A glycine in one of the target's strands, with no side chain in the way, offers its backbone to a visiting loop. The target is a DUF1659 domain-containing protein from Romboutsia, possibly just one domain of it, and the binder is a nanobody. Every structure and binding effect here comes from computation, with nothing measured.

The target sequence: MAVVATKNPSGLKLRLSAGKDPETDKLIVKSRTYGNVNPSASNDALYEVGEVIFNLMDSTKFSLLEVSRVDNTVLSA

The starting nanobody: QVQLVESGGGLVQAGGSLRLSCAASGFTSSDYIVAWYRQAPGKEREWVAAINTGNGKTKYADSVKGRFTISRDNAKNTVYLQMNSLKPEDTAVYYCYVIEEDLYWGQGTQVTVSA

Predicted structure:
């Protein structure tokens, strides 16, 4: 039985720190996912786009925690 | 939903200038990023410059600092790349990327700089 993979457009996810919550002392994490990413895009290309996005934010307000690929491959039989 | 129209490419002598345009329509936010990338034949894509249209912040690759200026006209939903003091090594297809909720890119516009 052959399983078929359909590679839908991926997402590029940035996780950002917005500082600590003064009541809980836990890191305030914000996430932003950008869609329509070529599922075959290289890791280097994706990280570069993530850095461009981050460097154009107000960097004194945020720290970049992660750049990740969100895979949207659908498997069917 | 987003439509991109790149223009302004052409043939120019070294030392000359060109202004590229990236006209975007169909987006609902004024807070998006426009980035220019270029690719010469047989080479990898290279980031050139970017602007956040919401806050006006810009950033440039070291190879173009002082020669290229990215700017915006929010009334026209257009971002410009002013390229001065062009060199033969700037010859490439220039692509406009728009980063909103999704990533969009145009068809590219050819820039050729002759010696």
């Amino acid at each position: 039985m052959a399983v078929v993979a359909t590679k839908n457009p991926s997402g590029l996810k940035l996780r950002l720190s917005a500082g600590k919550d003064p009541e809980t002392d836990k890191l305030i994490v914000k996430s932003r996912t950008y869609g329509n990413v070529n599922p075959s895009a290289s890791n280097d290309a994706l990280y570069e786009v993530g850095e461009v996005i981050f460097n154009l934010m107000d960097s004194t307000k945020f720290s970049l925690l992660e750049v990740s690929r969100v895979d949207n491959t659908v498997l069917s039989a | 939903q987003v439509q991109l129209v790149e223009s302004g490419g052409g043939l120019v002598q070294a030392g000359g200038s060109l202004r590229l345009s990236c006209a975007a329509s169909g987006f609902t936010s004024s807070d998006y990023i426009v980035a220019w990338y270029r690719q010469a034949p047989g080479k990898e894509r290279e980031w050139v410059a970017a602007i956040n249209t919401g806050n006006g912040k810009t950033k440039y690759a070291d190879s173009v600092k002082g020669r290229f200026t990215i700017s915006r006209d929010n009334a026209k939903n257009t971002v410009y790349l002013q390229m001065n003091s062009l060199k033969p090594e700037d010859t490439a297809v220039y692509y406009c990327y728009v980063i909103e909720e999704d990533l969009y890119w145009g068809q590219g516009t050819q820039v050729t700089v002759s010696a």

Numbering runs sequentially along each chain, without an antibody scheme. That glycine is the target's G35, which hydrogen-bonds backbone to backbone with E101 and L103 in the binder's CDR3. Nearby, the binder's I33 lies against I53 and L56 of a target helix, its framework W47 meets V52, and CDR2 reaches the helix end. Each design is one binder mutation compared with the template, meaning the best design so far.

Here's my read on L103G: probably a loss in predicted affinity. This CDR3 leucine rests against the target's Y34 and V37 while its backbone bonds to G35 and N36. With glycine, the complex cannot be modelled reliably. Removing the hydrophobic side chain and loosening the backbone could both contribute.

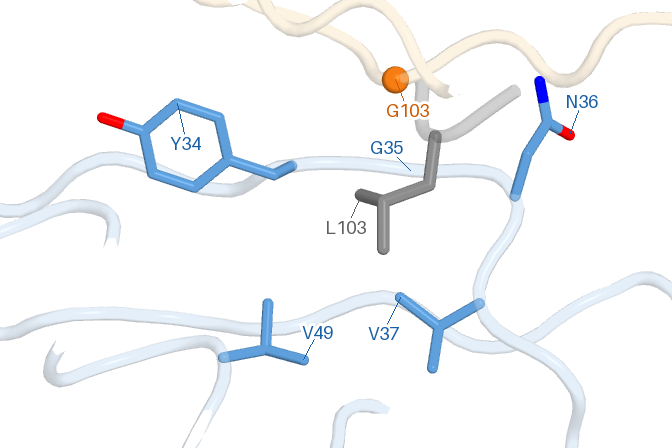
L103G beside target Y34, G35, N36, V37 and V49, with the old side chain gray, the new residue orange and the target blue. Here and below, any dashes link polar atoms that lie close in one sampled model; some don't hold up in repeat predictions, and the text doesn't count them.

The E100D variant, modelled with the target, seems no different as a binder. The CDR3 glutamate hydrogen-bonds through its backbone to target R32, whereas aspartate only grazes Y34. That bond appears dispensable, and the template keeps E100.

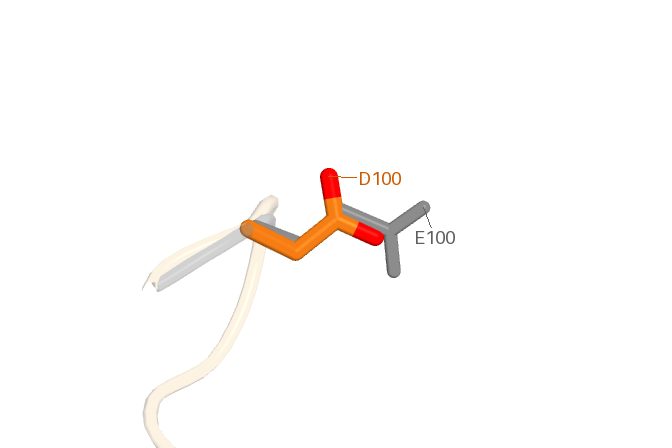
E100D, with no target residue near enough to draw.

For N52D, predicted binding deteriorates. In CDR2, N52 hydrogen-bonds to the backbone of target L56, and the aspartate variant finds no dependable placement. Asparagine can donate a hydrogen bond to the carbonyls exposed at a helix end. Aspartate normally cannot, and its charge may be unwelcome there.

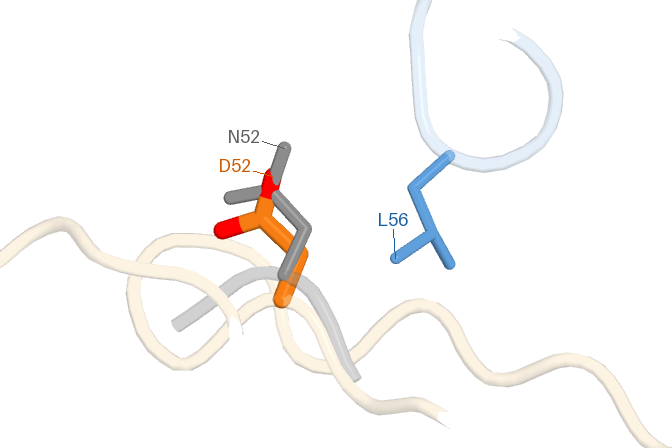
N52D beside target L56.

L103M is classed as affinity-enhancing in the prediction. Methionine keeps the backbone bonds to target G35 and N36 and the contact with V37, but trades Y34 for L12. Its longer, flexible side chain plausibly reaches further into this hydrophobic patch. Although the binder's D102 loses its hydrogen bond to G35, this design becomes the template.

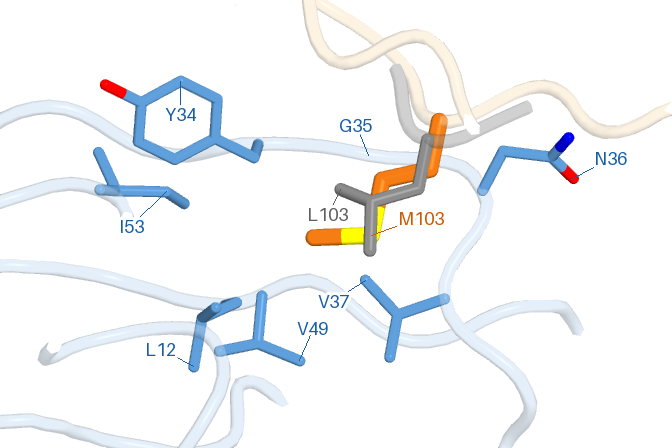
L103M among target L12, Y34, G35, N36, V37, V49 and I53.

With E100T, the binder may well bind just as before in the model. In this template E100 only brushes target Y34, and threonine does likewise. Elsewhere, the binder's own N55 gains contact with target D58, and D102 recovers its bond to G35. Extra contacts need not bring a gain, and the template stays.

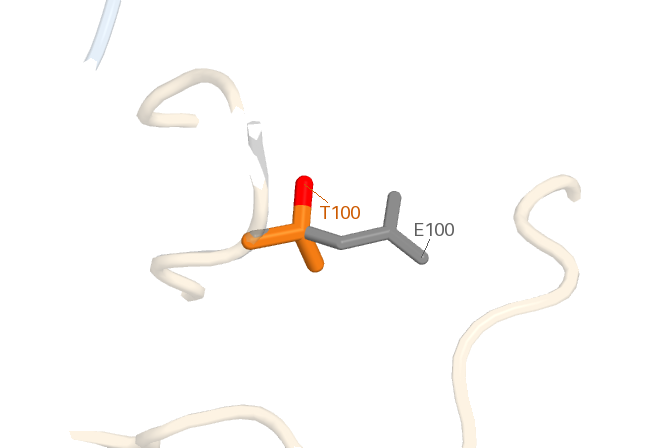
E100T, with no target residue within drawing range.

My read on I99L is a large loss in predicted affinity. I99, in CDR3, nestles against Y34 on the target's strand and I53 on its helix. Leucine is equally large and similarly hydrophobic, yet leaves the binding geometry uncertain. The fit likely depends on isoleucine's branch close to the backbone.

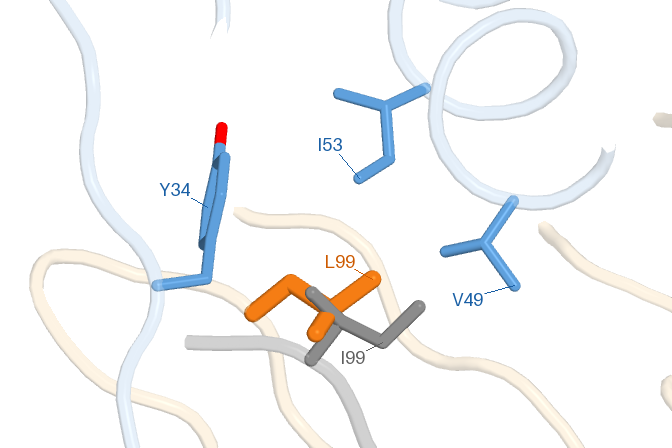
I99L near target Y34, V49 and I53.

Modelled in the complex, D102E appears to bind no differently. Both acids lie against target G35 and N36, so this CDR3 position seems to have room for an extra carbon but no use for it. D102 remains.

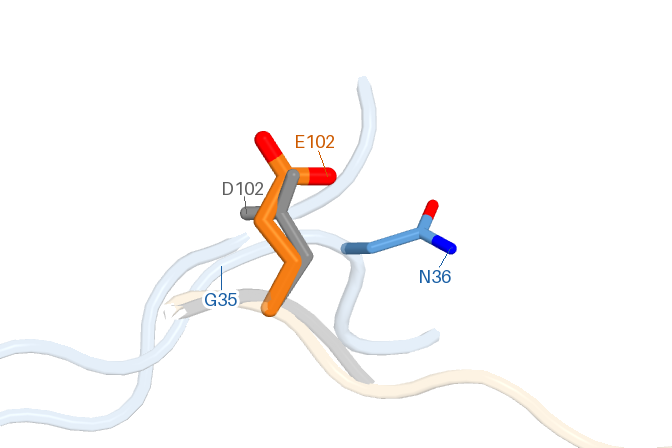
D102E beside target G35 and N36.

For D102S, computed binding is essentially unchanged. The small, neutral serine still touches target G35 but gives up N36. Neither that contact nor the negative charge looks necessary, and the template is again retained.

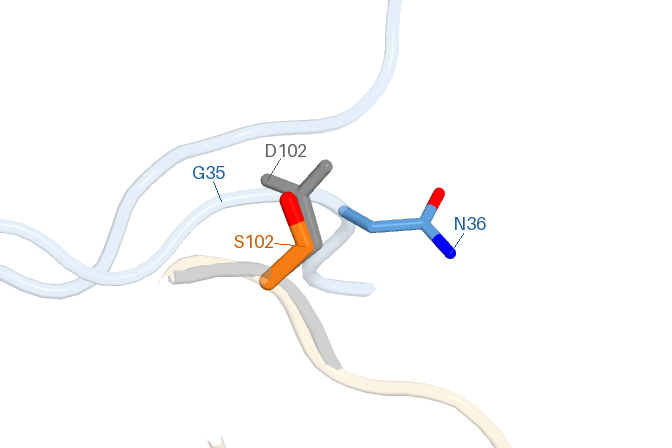
D102S beside target G35 and N36.

The prediction classes I99N as strongly affinity-reducing. Isoleucine's contacts with target Y34 and I53 give way to a complex too uncertain to interpret. A polar amide is presumably costly to bury here. Taken with leucine, this suggests that the site demands both hydrophobicity and a particular shape.

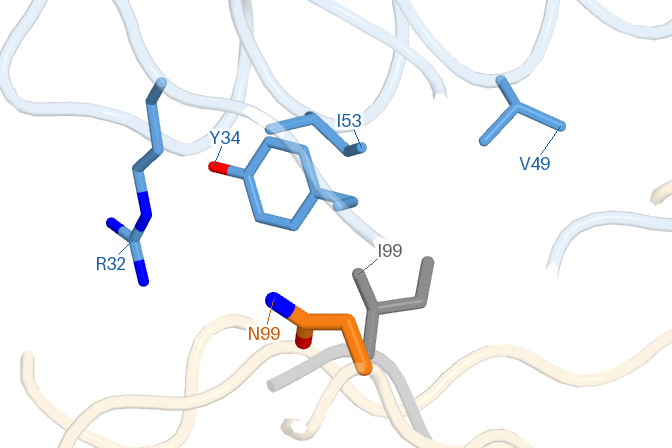
I99N laid onto the earlier design's pose, near target R32, Y34, V49 and I53.

With Y97R, the binder may well bind far more avidly, according to the model. The tyrosine at the base of CDR3 has no persistent target contact, and arginine merely skims V49. Meanwhile, the binder's M103 adds contacts with target Y34 and V49. Replacing the ring may let methionine settle in, though the arginine's own contact hardly explains so large a gain. The template now carries Y97R+L103M.

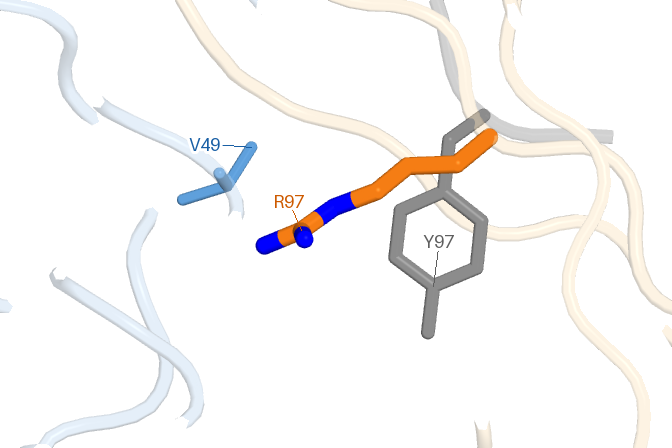
Y97R near target V49.

My read on I99L in this new template is again a large predicted loss. Isoleucine still meets target Y34 and I53, and leucine again yields no trustworthy arrangement. The change at nearby binder position 97 has apparently not relaxed the shape requirement.

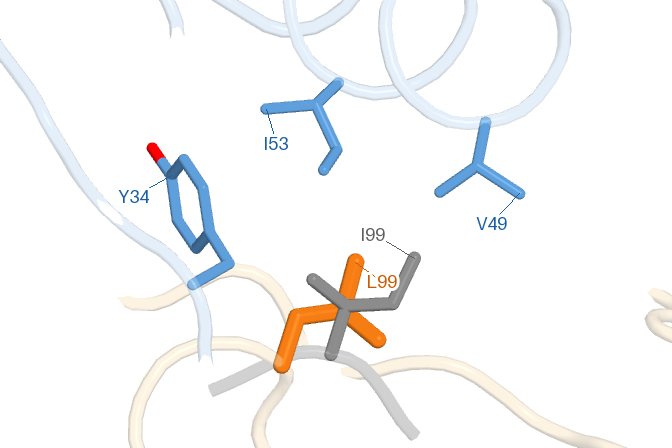
I99L in the updated template, near target Y34, V49 and I53.

K59L, modelled on the target, is seemingly a stronger binder. By now this CDR2 lysine touches only the target's N55, whereas leucine also reaches V52 and L56. A compact nonpolar side chain probably suits this hydrophobic helix face better than a long, charged one. K59L joins the template.

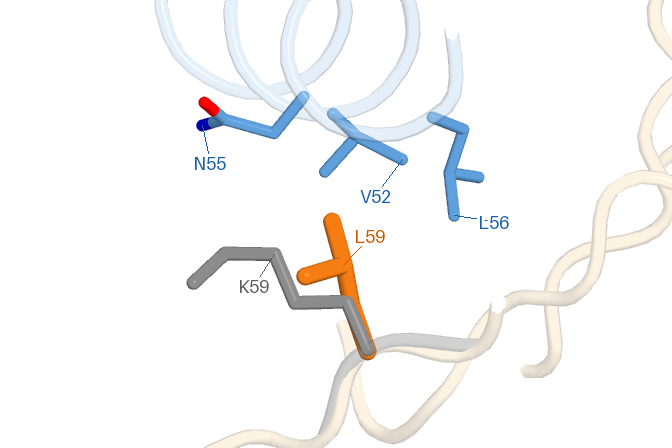
K59L beside target V52, N55 and L56.

For E101R, predicted binding stays about level. Glutamate and arginine make the same backbone-to-backbone bond with target G35. Even a charge reversal is tolerated, which suggests that the main chain does the work here. The template keeps E101.

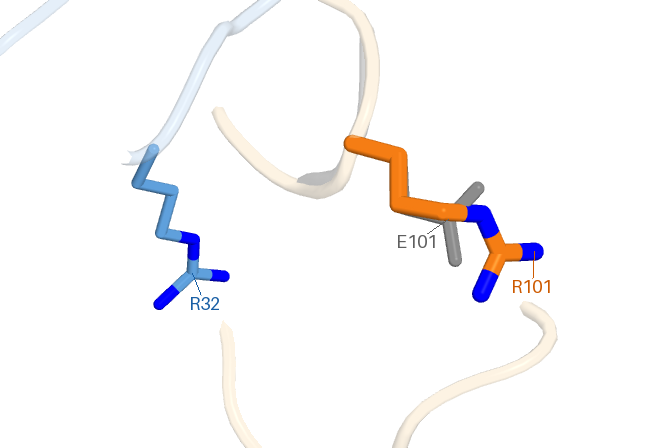
E101R near target R32.

D102N comes out as affinity-neutral in the prediction. Asparagine preserves aspartate's contacts with target G35 and N36 without its charge. As with glutamate and serine, the position seems indifferent among polar side chains, so D102 stays.

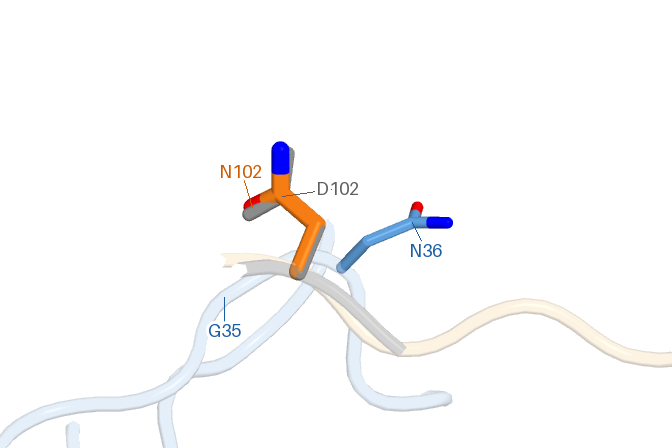
D102N beside target G35 and N36.

With K57Y, the modelled binder may well hold the target just as before. The CDR2 lysine leans on target L56 and hydrogen-bonds to the backbone of M57. Tyrosine touches both but lacks that bond, and the binder's N55 loses a hydrogen bond to target D58. Added ring contact may offset these losses, and the mutation is not carried forward.

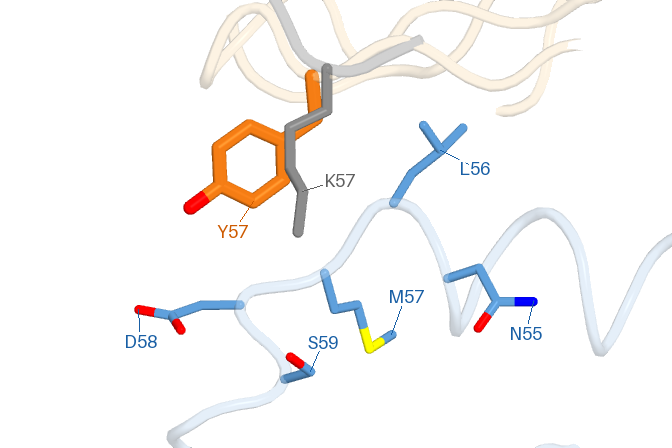
K57Y near target N55, L56, M57, D58 and S59.

My read on E101Q is probably no real difference in predicted affinity. Glutamine retains the backbone pairing with target G35, as arginine does. Negative, positive and neutral side chains thus all serve, and the template is unchanged.

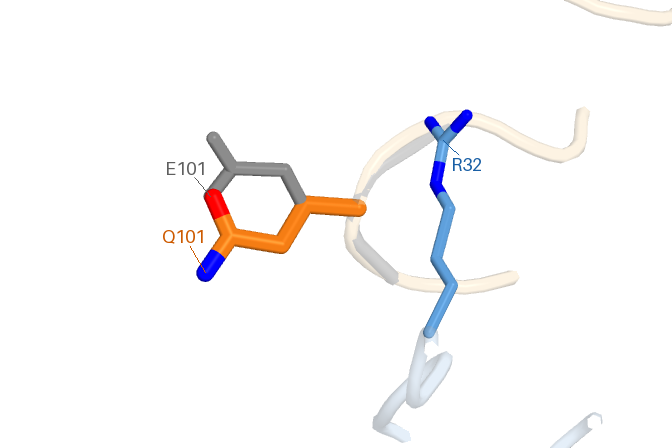
E101Q near target R32.

In the modelled complex, L59Y looks like a much weaker binder. Tyrosine keeps leucine's contacts with target V52 and L56 but loses the target's N55. That alone scarcely accounts for the drop. The bulky, rigid ring may disturb how the binder sits on the helix, and L59 is kept.

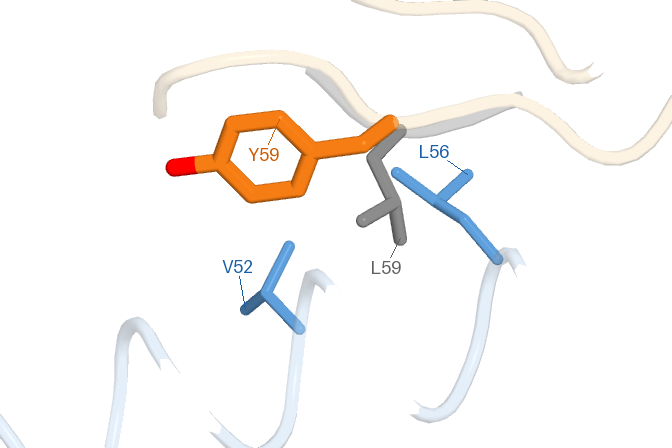
L59Y beside target V52 and L56, with the old binder laid onto the new pose.

The best design overall is K59L+Y97R+L103M. It is predicted to bind far better than the starting nanobody, with a confidently modelled interface.

Its sequence: QVQLVESGGGLVQAGGSLRLSCAASGFTSSDYIVAWYRQAPGKEREWVAAINTGNGKTLYADSVKGRFTISRDNAKNTVYLQMNSLKPEDTAVYYCRVIEEDMYWGQGTQVTVSA

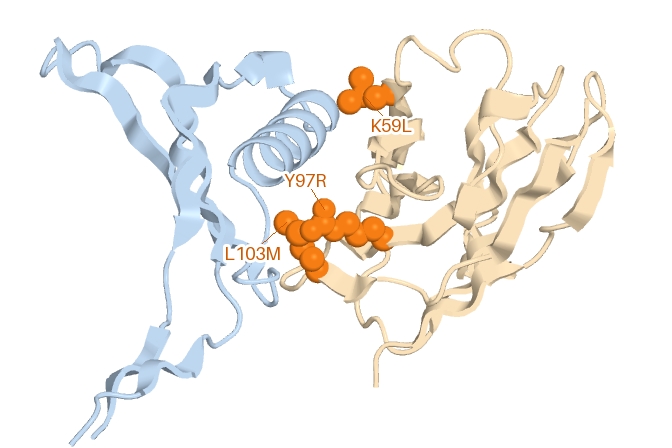
The whole final complex, with the target pale blue, the binder pale orange and the side chains that differ from the start as orange spheres.

The predictions favor a binder that pairs its backbone with the target's G35 and covers the hydrophobic surface spanning strand and helix. In CDR3, that means isoleucine at 99 against target Y34 and I53, and methionine at 103 against L12, Y34, V37 and V49. Arginine is much preferred to tyrosine at binder position 97, perhaps indirectly. In CDR2, the models favor leucine at 59 against target V52, N55 and L56, and asparagine at 52 to bond with the L56 backbone. The binder's I33 and W47 also cover the helix, though neither is varied here.

Binder positions 57, 100, 101 and 102 accept the substitutions tried, with no clear predicted benefit. What the predictions advise against in the binder is glycine at 103, aspartate at 52, tyrosine at 59, and either asparagine or the deceptively similar leucine at 99.